# A helical minibinder against acylphosphatase

The starting design was a 93-residue minibinder that laid its first helix across the strands of its target, an acylphosphatase from Eubacteriales, with support from its second helix. All structures and binding effects here were computed, not measured, and may be mistaken.

Target sequence: MKRYYIIVEGRVQGVGFRYFVQSIAAGYGLTGWVRNLENGMVDMEVQGEDALIHKFMTAVRKGNHFIRVEDYSMKPIALGVDSKFKIKY

Starting design: HLSEKELEEARKEIEKKFNFGLKVFKVFAKEFFEDGDIEEAKKFIKELEKRFKEALDESGLPEEEQEKYMKEFKEELKKLLKEYEEAVKKANQ

Backbone model:
């Protein structure tokens, strides 16, 4: 069981990215949250089995026709308490 | 040996990674400000410097330009760390 703080840069706001992230996280049974930042980046906290978090990140980085992840940072953090993966406003 | 156009593209890419690293530290400091873990902030800076060094190594830029970018990156991160340390100190008063 691991938890990461992740920051993402690219074409990730206004293109359905947060819903894309939430969908992938839910599919892997991961918990946490994702949020738009005022500086145009997106941050998130993702918790679950480490192998599944890395699969999640691979899928997120792949993006889709509208979503392009240009760079990211991923750092281990202390475990938290959440029951689902939410979009944070 | 890179063409003039390839060098300009490499500089643009390095400047994007430079700015990304600074933005990432600023977000980190804001999110973890109340935790006040200065040692974790220092470790995070070393990770950012390592990533930037790797980007410079792969850039194809002349060594002198790489050294200039690295020096500037370290100076900016040092400044941001000092601001973070001062903010943590003030919050603990």
């Amino acid at each position: 069981m691991k938890r990461y703080y992740i920051i993402v840069e690219g074409r990730v706001q206004g293109v359905g990215f947060r819903y894309f992230v939430q969908s992938i996280a839910a599919g892997y049974g991961l918990t946490g949250w994702v949020r738009n930042l005022e500086n145009g980046m997106v941050d998130m906290e993702v918790q679950g089995e480490d192998a599944l978090i890395h699969k999640f990140m691979t899928a997120v980085r792949k993006g889709n026709h509208f979503i392009r992840v240009e760079d990211y940072s991923m750092k281990p953090i202390a475990l938290g308490v959440d029951s689902k993966f939410k979009i944070k406003y | 040996h890179l063409s003039e156009k390839e060098l300009e593209e490499a500089r643009k890419e390095i400047e994007k990674k430079f700015n990304f690293g600074l933005k990432v530290f600023k977000v980190f400091a804001k999110e973890f400000f109340e935790d006040g873990d200065i040692e974790e902030a220092k470790k995070f800076i070393k990770e950012l410097e390592k990533r930037f060094k790797e980007a410079l190594d792969e850039s194809g830029l002349p060594e002198e330009e790489q050294e200039k970018y690295m020096k500037e990156f370290k100076e900016e991160l040092k400044k941001l760390l000092k601001e973070y340390e001062e903010a943590v100190k003030k919050a603990n008063q």

The binder's Phe20, Val24 and Val27 formed a hydrophobic ridge over the target's Met41, Ile7 and Tyr5, flanked by salt bridges. Each mutant was built on the running best, initially this design, and compared with it.

## F20V, K23V and F44Q

The binder's Phe20 lay against target Glu9, Met41, Asp71, Tyr72 and Ser73. Its Lys23 paired with Glu9 and touched Met41, while its Phe44 met target Lys75. Taken together, the replacements were predicted to disfavor binding strongly. No reliable pose emerged, perhaps because too much packing disappeared at once.

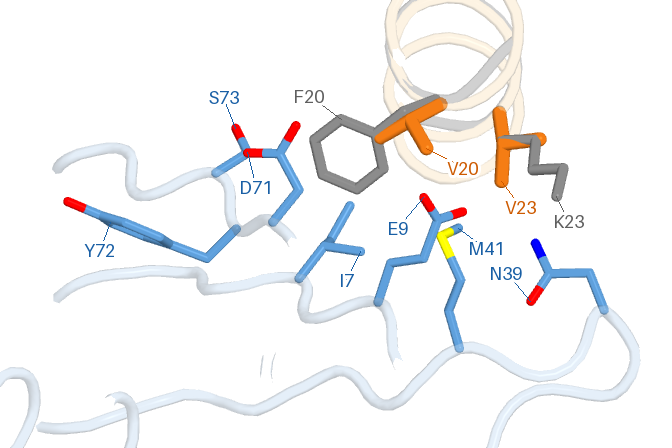
F20V and K23V laid onto the earlier pose near target Glu9 and Met41, with old side chains gray, new ones orange and target residues blue. In every panel, a dashed line is a polar contact in that particular model; the discussion ignores those that don't recur across predictions.

## F20D, F44M and R51G

This mutant changed the same phenylalanines along with binder Arg51, which hydrogen-bonded to the backbone of target Tyr72. The predicted consequence for complex formation was a large loss. The binder could not be placed confidently. An aspartate near the target's acidic Glu9 and Asp71 was one plausible liability.

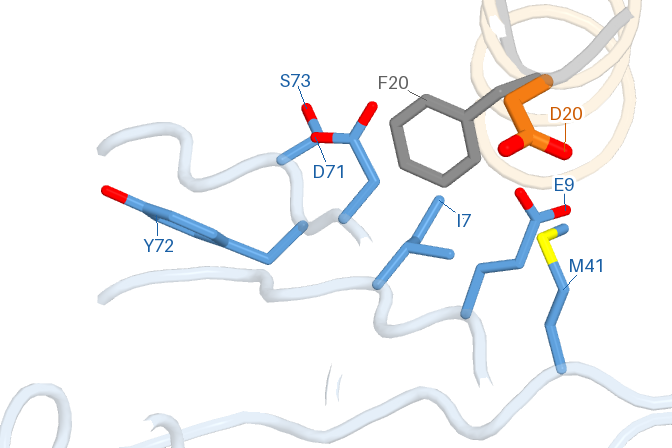
F20D laid onto the earlier pose, near target Glu9, Met41 and Asp71.

## V27I

Binder Val27 rested on the target's Tyr5, Ile7 and Leu37. Modeling suggested that, upon V27I, the binder lost affinity. Isoleucine kept Tyr5 and Ile7 but missed Leu37, and binder Glu31 came off Tyr5, so the extra methyl group may have disturbed the local fit.

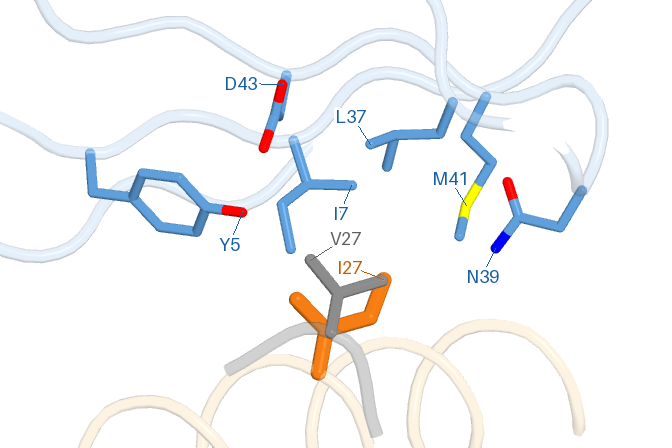
V27I beside target Tyr5, Ile7 and Leu37.

## K23W and V24I

Binder Lys23 reached target Glu9 and Met41, and binder Val24 sat on Ile7 and Ser73. When assessed, the mutant fell far below the running best in predicted binding. It found no convincing pose, possibly because the bulkier side chains crowded the interface while giving up a salt bridge.

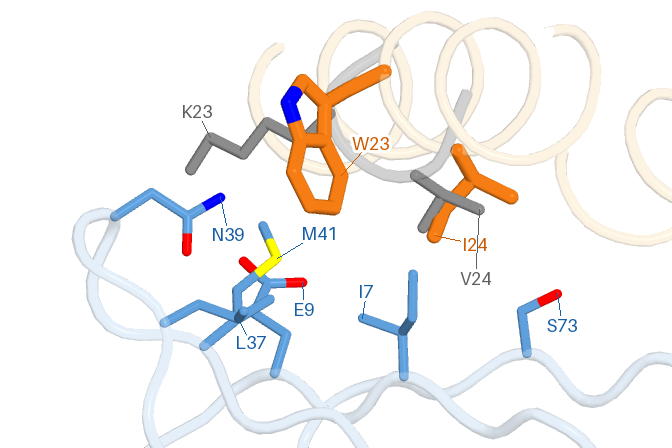
K23W and V24I near target Ile7, Glu9, Met41 and Ser73.

## E31R

Binder Glu31 touched target Tyr5 and paired with Arg35, but also lay near the target's negative Asp43. Basically, E31R pushed predicted binding upward. Arginine kept the Tyr5 contact and formed a salt bridge with target Glu45, suggesting that this partly acidic patch preferred a positive charge. The mutant became the running best.

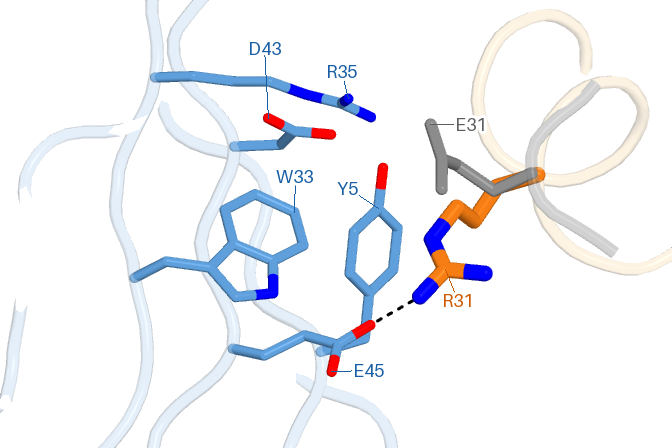
E31R among target Tyr5, Arg35, Asp43 and Glu45.

## F28V and N92H

Binder Phe28 leaned on target Lys75, while Asn92, on the binder's third helix, made no lasting target contact. I'd call this pair a predicted winner, and both were carried forward. Val28 touched target Tyr5 as well as Lys75. The smaller side chain may have fitted better, although neither replacement was tested alone.

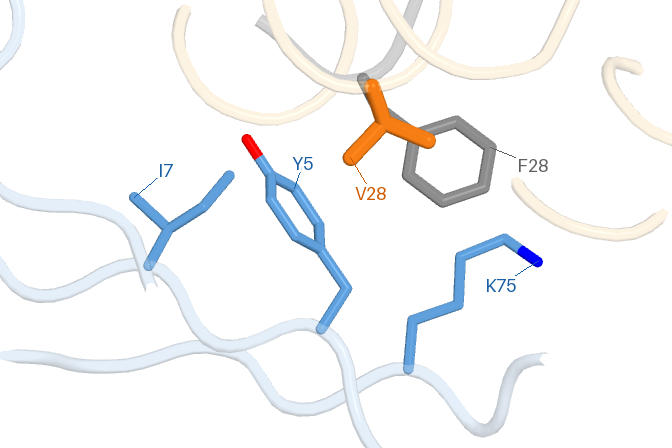
F28V near target Tyr5, Ile7 and Lys75.

## V27I alongside Val28 and Arg31

Binder Val27 still touched target Tyr5, Ile7 and Leu37, but now had different neighbors. Taken on its own, V27I appeared binding-neutral in the prediction and was not kept. Isoleucine again reached only Tyr5 and Ile7. Its earlier cost apparently depended on the surrounding binder residues.

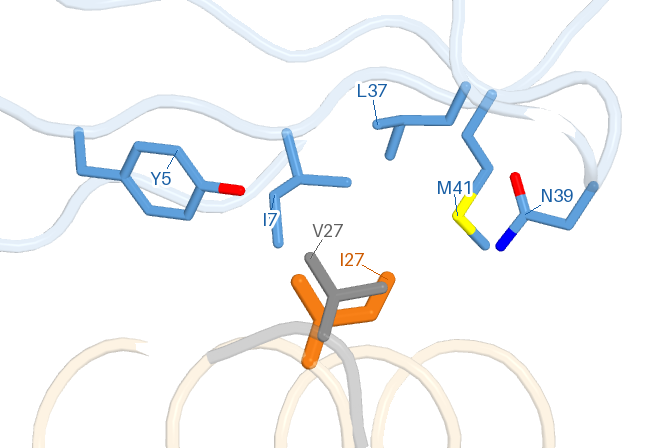
V27I with target Tyr5, Ile7, Leu37 and Met41.

## V28F and R31E

These replacements restored two starting residues. Binder Val28 had touched target Tyr5 and Lys75, while binder Arg31 met Tyr5 and paired with Glu45, despite the target's positive Arg35 nearby. For complex formation, the computed result was a loss. Phe28 kept both of valine's partners, whereas Glu31 paired with Arg35 and again approached target Asp43. That fitted the charge preference seen earlier.

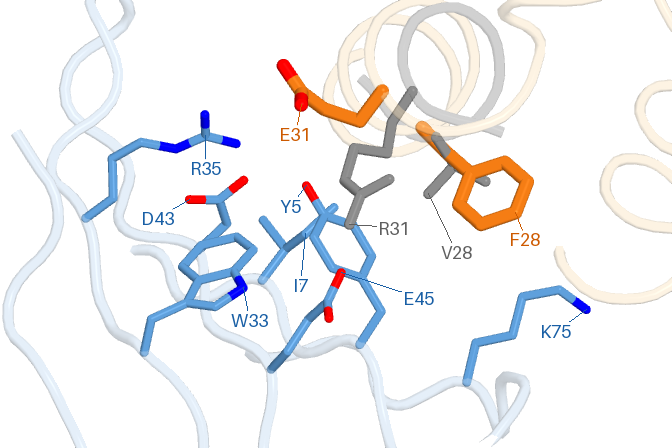
V28F and R31E near target Tyr5, Arg35, Asp43, Glu45 and Lys75.

## V27I, F32E and D35S

Binder Val27 covered target Tyr5, Ile7 and Leu37, binder Phe32 touched Tyr5 and Ile77, and binder Asp35 had no regular partner on the target. Modeling suggested that the mutant gained affinity, and it became the running best.

Ile27 held Tyr5 and Ile7, Ser35 stayed free, and Glu32 formed a salt bridge with target Lys75. Binder Arg31 also no longer sat close to target Arg35. Better charge matching was a plausible explanation, but the gain belonged to the trio.

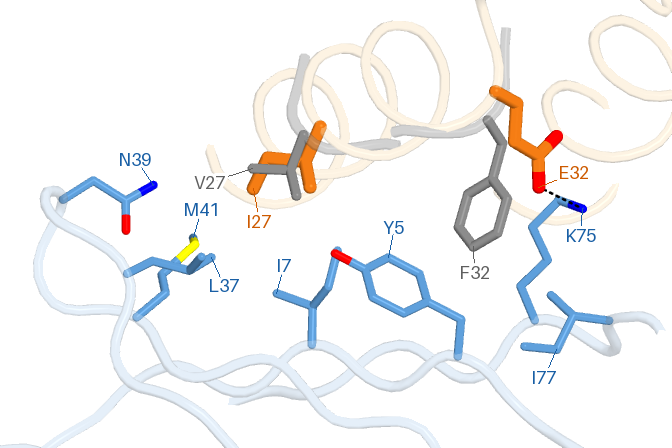
V27I and F32E near target Tyr5, Ile7, Lys75 and Ile77.

## I27A, R31E and Q66R

Binder Ile27 rested on target Tyr5 and Ile7, binder Arg31 engaged Tyr5 and Glu45, and binder Gln66 had no steady contact. On assessment, the mutant was predicted to underperform the running best by a wide margin.

Ala27 only grazed its partners, Glu31 kept Tyr5 but traded Glu45 for target Arg35, and Arg66 remained unengaged. Binder Glu40 gained contact with target Lys75, but binder Arg51 lost its links to Asp71 and Tyr72, suggesting a disturbance across the interface.

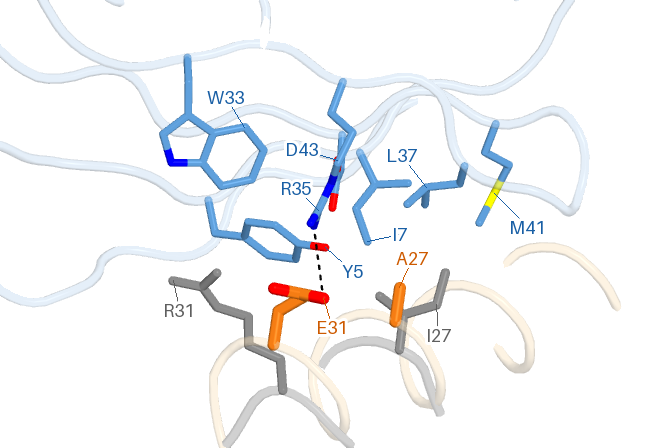
I27A and R31E near target Tyr5, Ile7, Arg35 and Asp43.

## I27A

Here the only change was at binder Ile27, over target Tyr5 and Ile7. Put simply, I27A pushed modeled binding downward. Alanine scarcely reached either residue and was probably too short to cover them. The loss was milder than the preceding one, implying that the other replacements there had added to the cost.

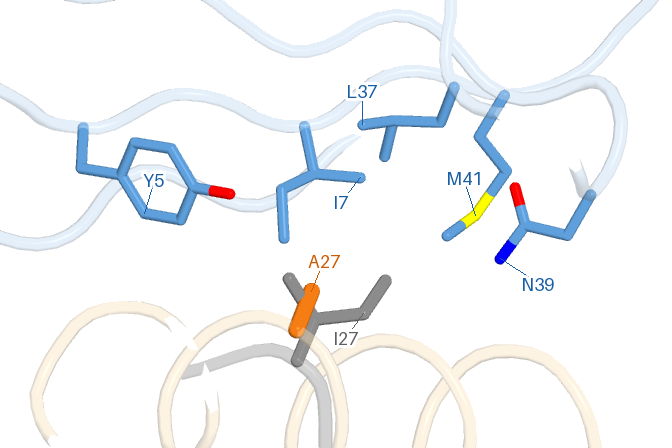
I27A beside target Tyr5, Ile7 and Leu37.

## F20D, K23L and V28A

Binder Phe20 occupied its patch between target Glu9 and Asp71, binder Lys23 touched Met41, and binder Val28 met Tyr5 and Lys75. I'd call this combination a heavy loser for predicted binding. As with the previous Asp20 mutant, no dependable pose emerged, consistent with a penalty for swapping the ring for an acid among acids.

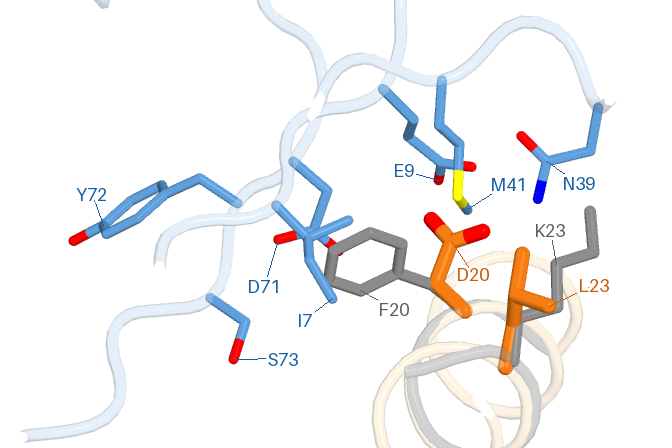
F20D and K23L laid onto the earlier pose, near target Glu9, Met41 and Asp71.

## K16Q, R31Y and E40D

Binder Lys16 had no stable contact, binder Arg31 engaged target Tyr5 and Glu45, and binder Glu40 paired with Lys75. As a set, the replacements appeared to disfavor binding in the model. Asp40 preserved the Lys75 bridge, but Tyr31 merely brushed target Tyr5 and Arg35. Losing the Glu45 bridge may have contributed.

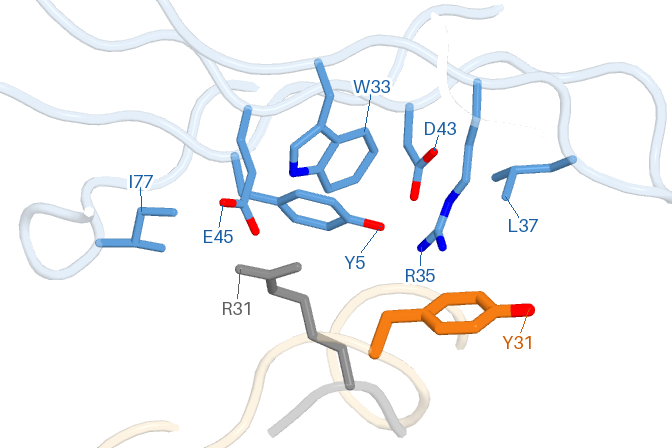
R31Y near target Tyr5, Arg35 and Glu45.

## R31F and F44E

Binder Arg31, partner to target Tyr5 and Glu45, was replaced along with binder Phe44, which lay against Lys75. The expected effect on complex formation was a large loss.

Phe31 shifted onto target Arg35 and Leu37, and Glu44 paired with Lys75. Binder Val28 lost Lys75, while binder Ile27 gained Leu37 and Met41. The new contacts apparently could not repay those surrendered.

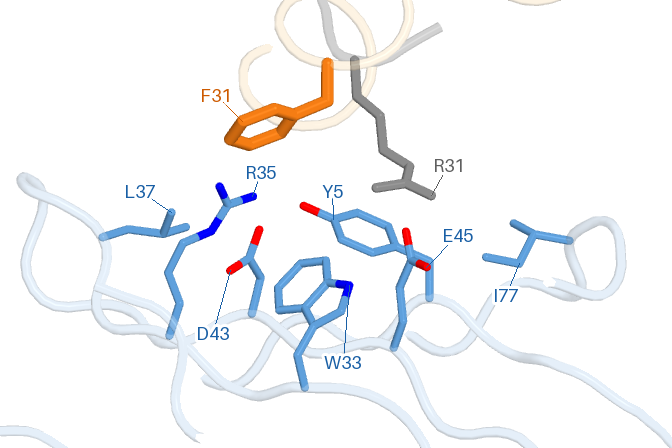
R31F among target Tyr5, Arg35, Leu37 and Glu45.

## R31F

What happened when binder Arg31, with its contacts to target Tyr5 and Glu45, changed alone? Modeling suggested that the binder lost a great deal of affinity.

Phe31 only skimmed target Tyr5, Arg35 and Asp43, although binder Ile27 gained Leu37 and Met41 and binder Glu32 gained Tyr5. R31F thus sufficed for a large loss, probably because a nonpolar ring could not pair with Glu45. The effect of F44E remained unresolved.

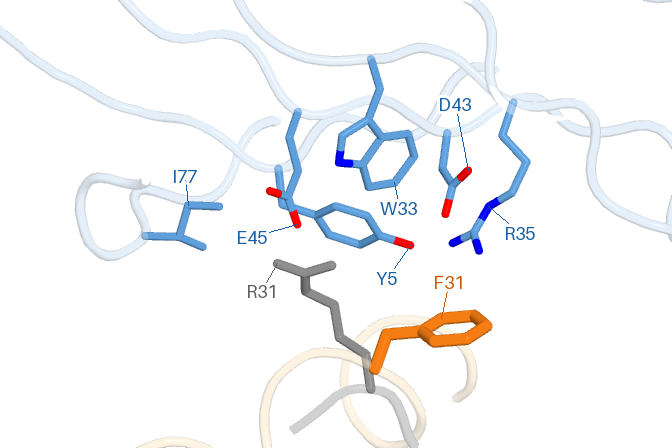
R31F near target Tyr5, Arg35, Asp43 and Glu45.

## F20Y, I27M and R31M

Binder Phe20 covered the patch around target Met41 and Tyr72, binder Ile27 touched Tyr5 and Ile7, and binder Arg31 held Tyr5 and Glu45. Once assessed, the mutant trailed the running best badly in computed binding. Its placement was too uncertain to read contacts from. Methionine could not supply the Glu45 salt bridge, and tyrosine's hydroxyl may have been hard to accommodate.

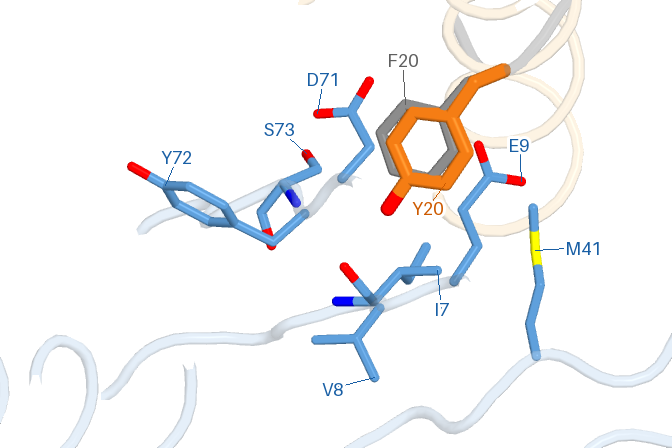
F20Y near target Glu9, Met41, Asp71 and Tyr72.

## K17H, F20Y and E32Q

Binder Phe20, on that same patch, changed together with binder Lys17 and Glu32, which paired with target Asp71 and Lys75 respectively. Basically, these replacements drove predicted binding sharply downward. No trustworthy pose emerged. Both Tyr20 mutants had now fared poorly, but the missing charges offered another explanation here.

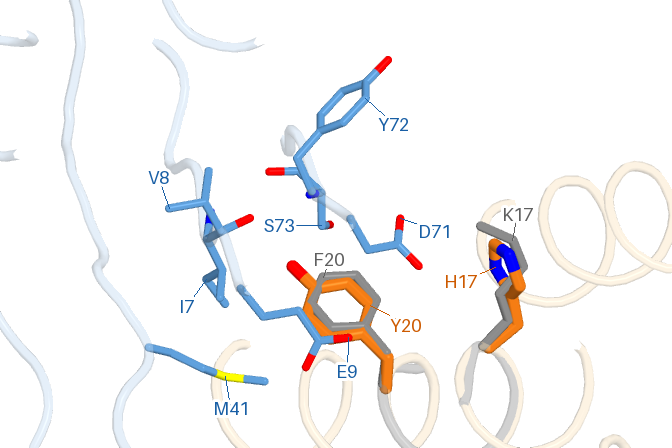
K17H and F20Y laid onto the earlier pose, near target Glu9, Met41 and Asp71.

## E13I, F33E and E72R

None of the binder's Glu13, Phe33 and Glu72 touched the target consistently. I'd call this trio a winner for predicted binding, and all three were kept. The new side chains made no steady target contacts either, so their contacts did not explain the gain.

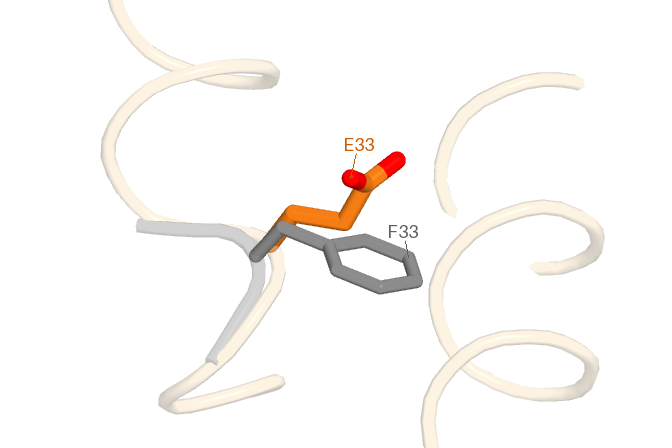
F33E, with no target residue close enough to be drawn.

## What this target wanted from a binder

That last mutant was the overall best, with a confidently modeled interface and far better predicted binding than the start. It carried E13I, V27I, F28V, E31R, F32E, F33E, D35S, E72R and N92H.

Final design: HLSEKELEEARKIIEKKFNFGLKVFKIVAKREEESGDIEEAKKFIKELEKRFKEALDESGLPEEEQEKYMKRFKEELKKLLKEYEEAVKKAHQ

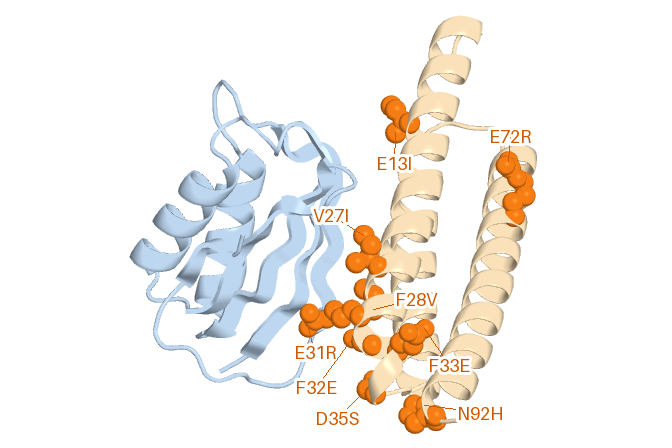
The whole final complex, with the target pale blue, the binder pale orange and side chains that differ from the start as orange spheres.

The predictions favored a hydrophobic ridge on the binder's first helix. It had phenylalanine at position 20, against target Glu9, Met41, Asp71 and Tyr72, and branched side chains at 24, 27 and 28, over the region around target Ile7 and Tyr5. Binder Lys23 and Phe44 added packing against target Met41 and Lys75 respectively.

Around that ridge, they favored complementary charges, most clearly binder Arg31 opposite target Glu45. Binder Glu32 and Glu40 paired with target Lys75, binder Lys16 with Glu70, and binder Lys17 and Arg51 with Asp71. Arg51 also hydrogen-bonded to the backbone of target Tyr72.

The predictions argued against alanine at binder position 27 and acidic or aromatic residues at 31. They also disfavored enlarging 23 and 24 together, as well as every mutant lacking Phe20, though that residue was never changed alone. The choice between valine and isoleucine at 27 depended on context, so it was best judged together with its neighbors.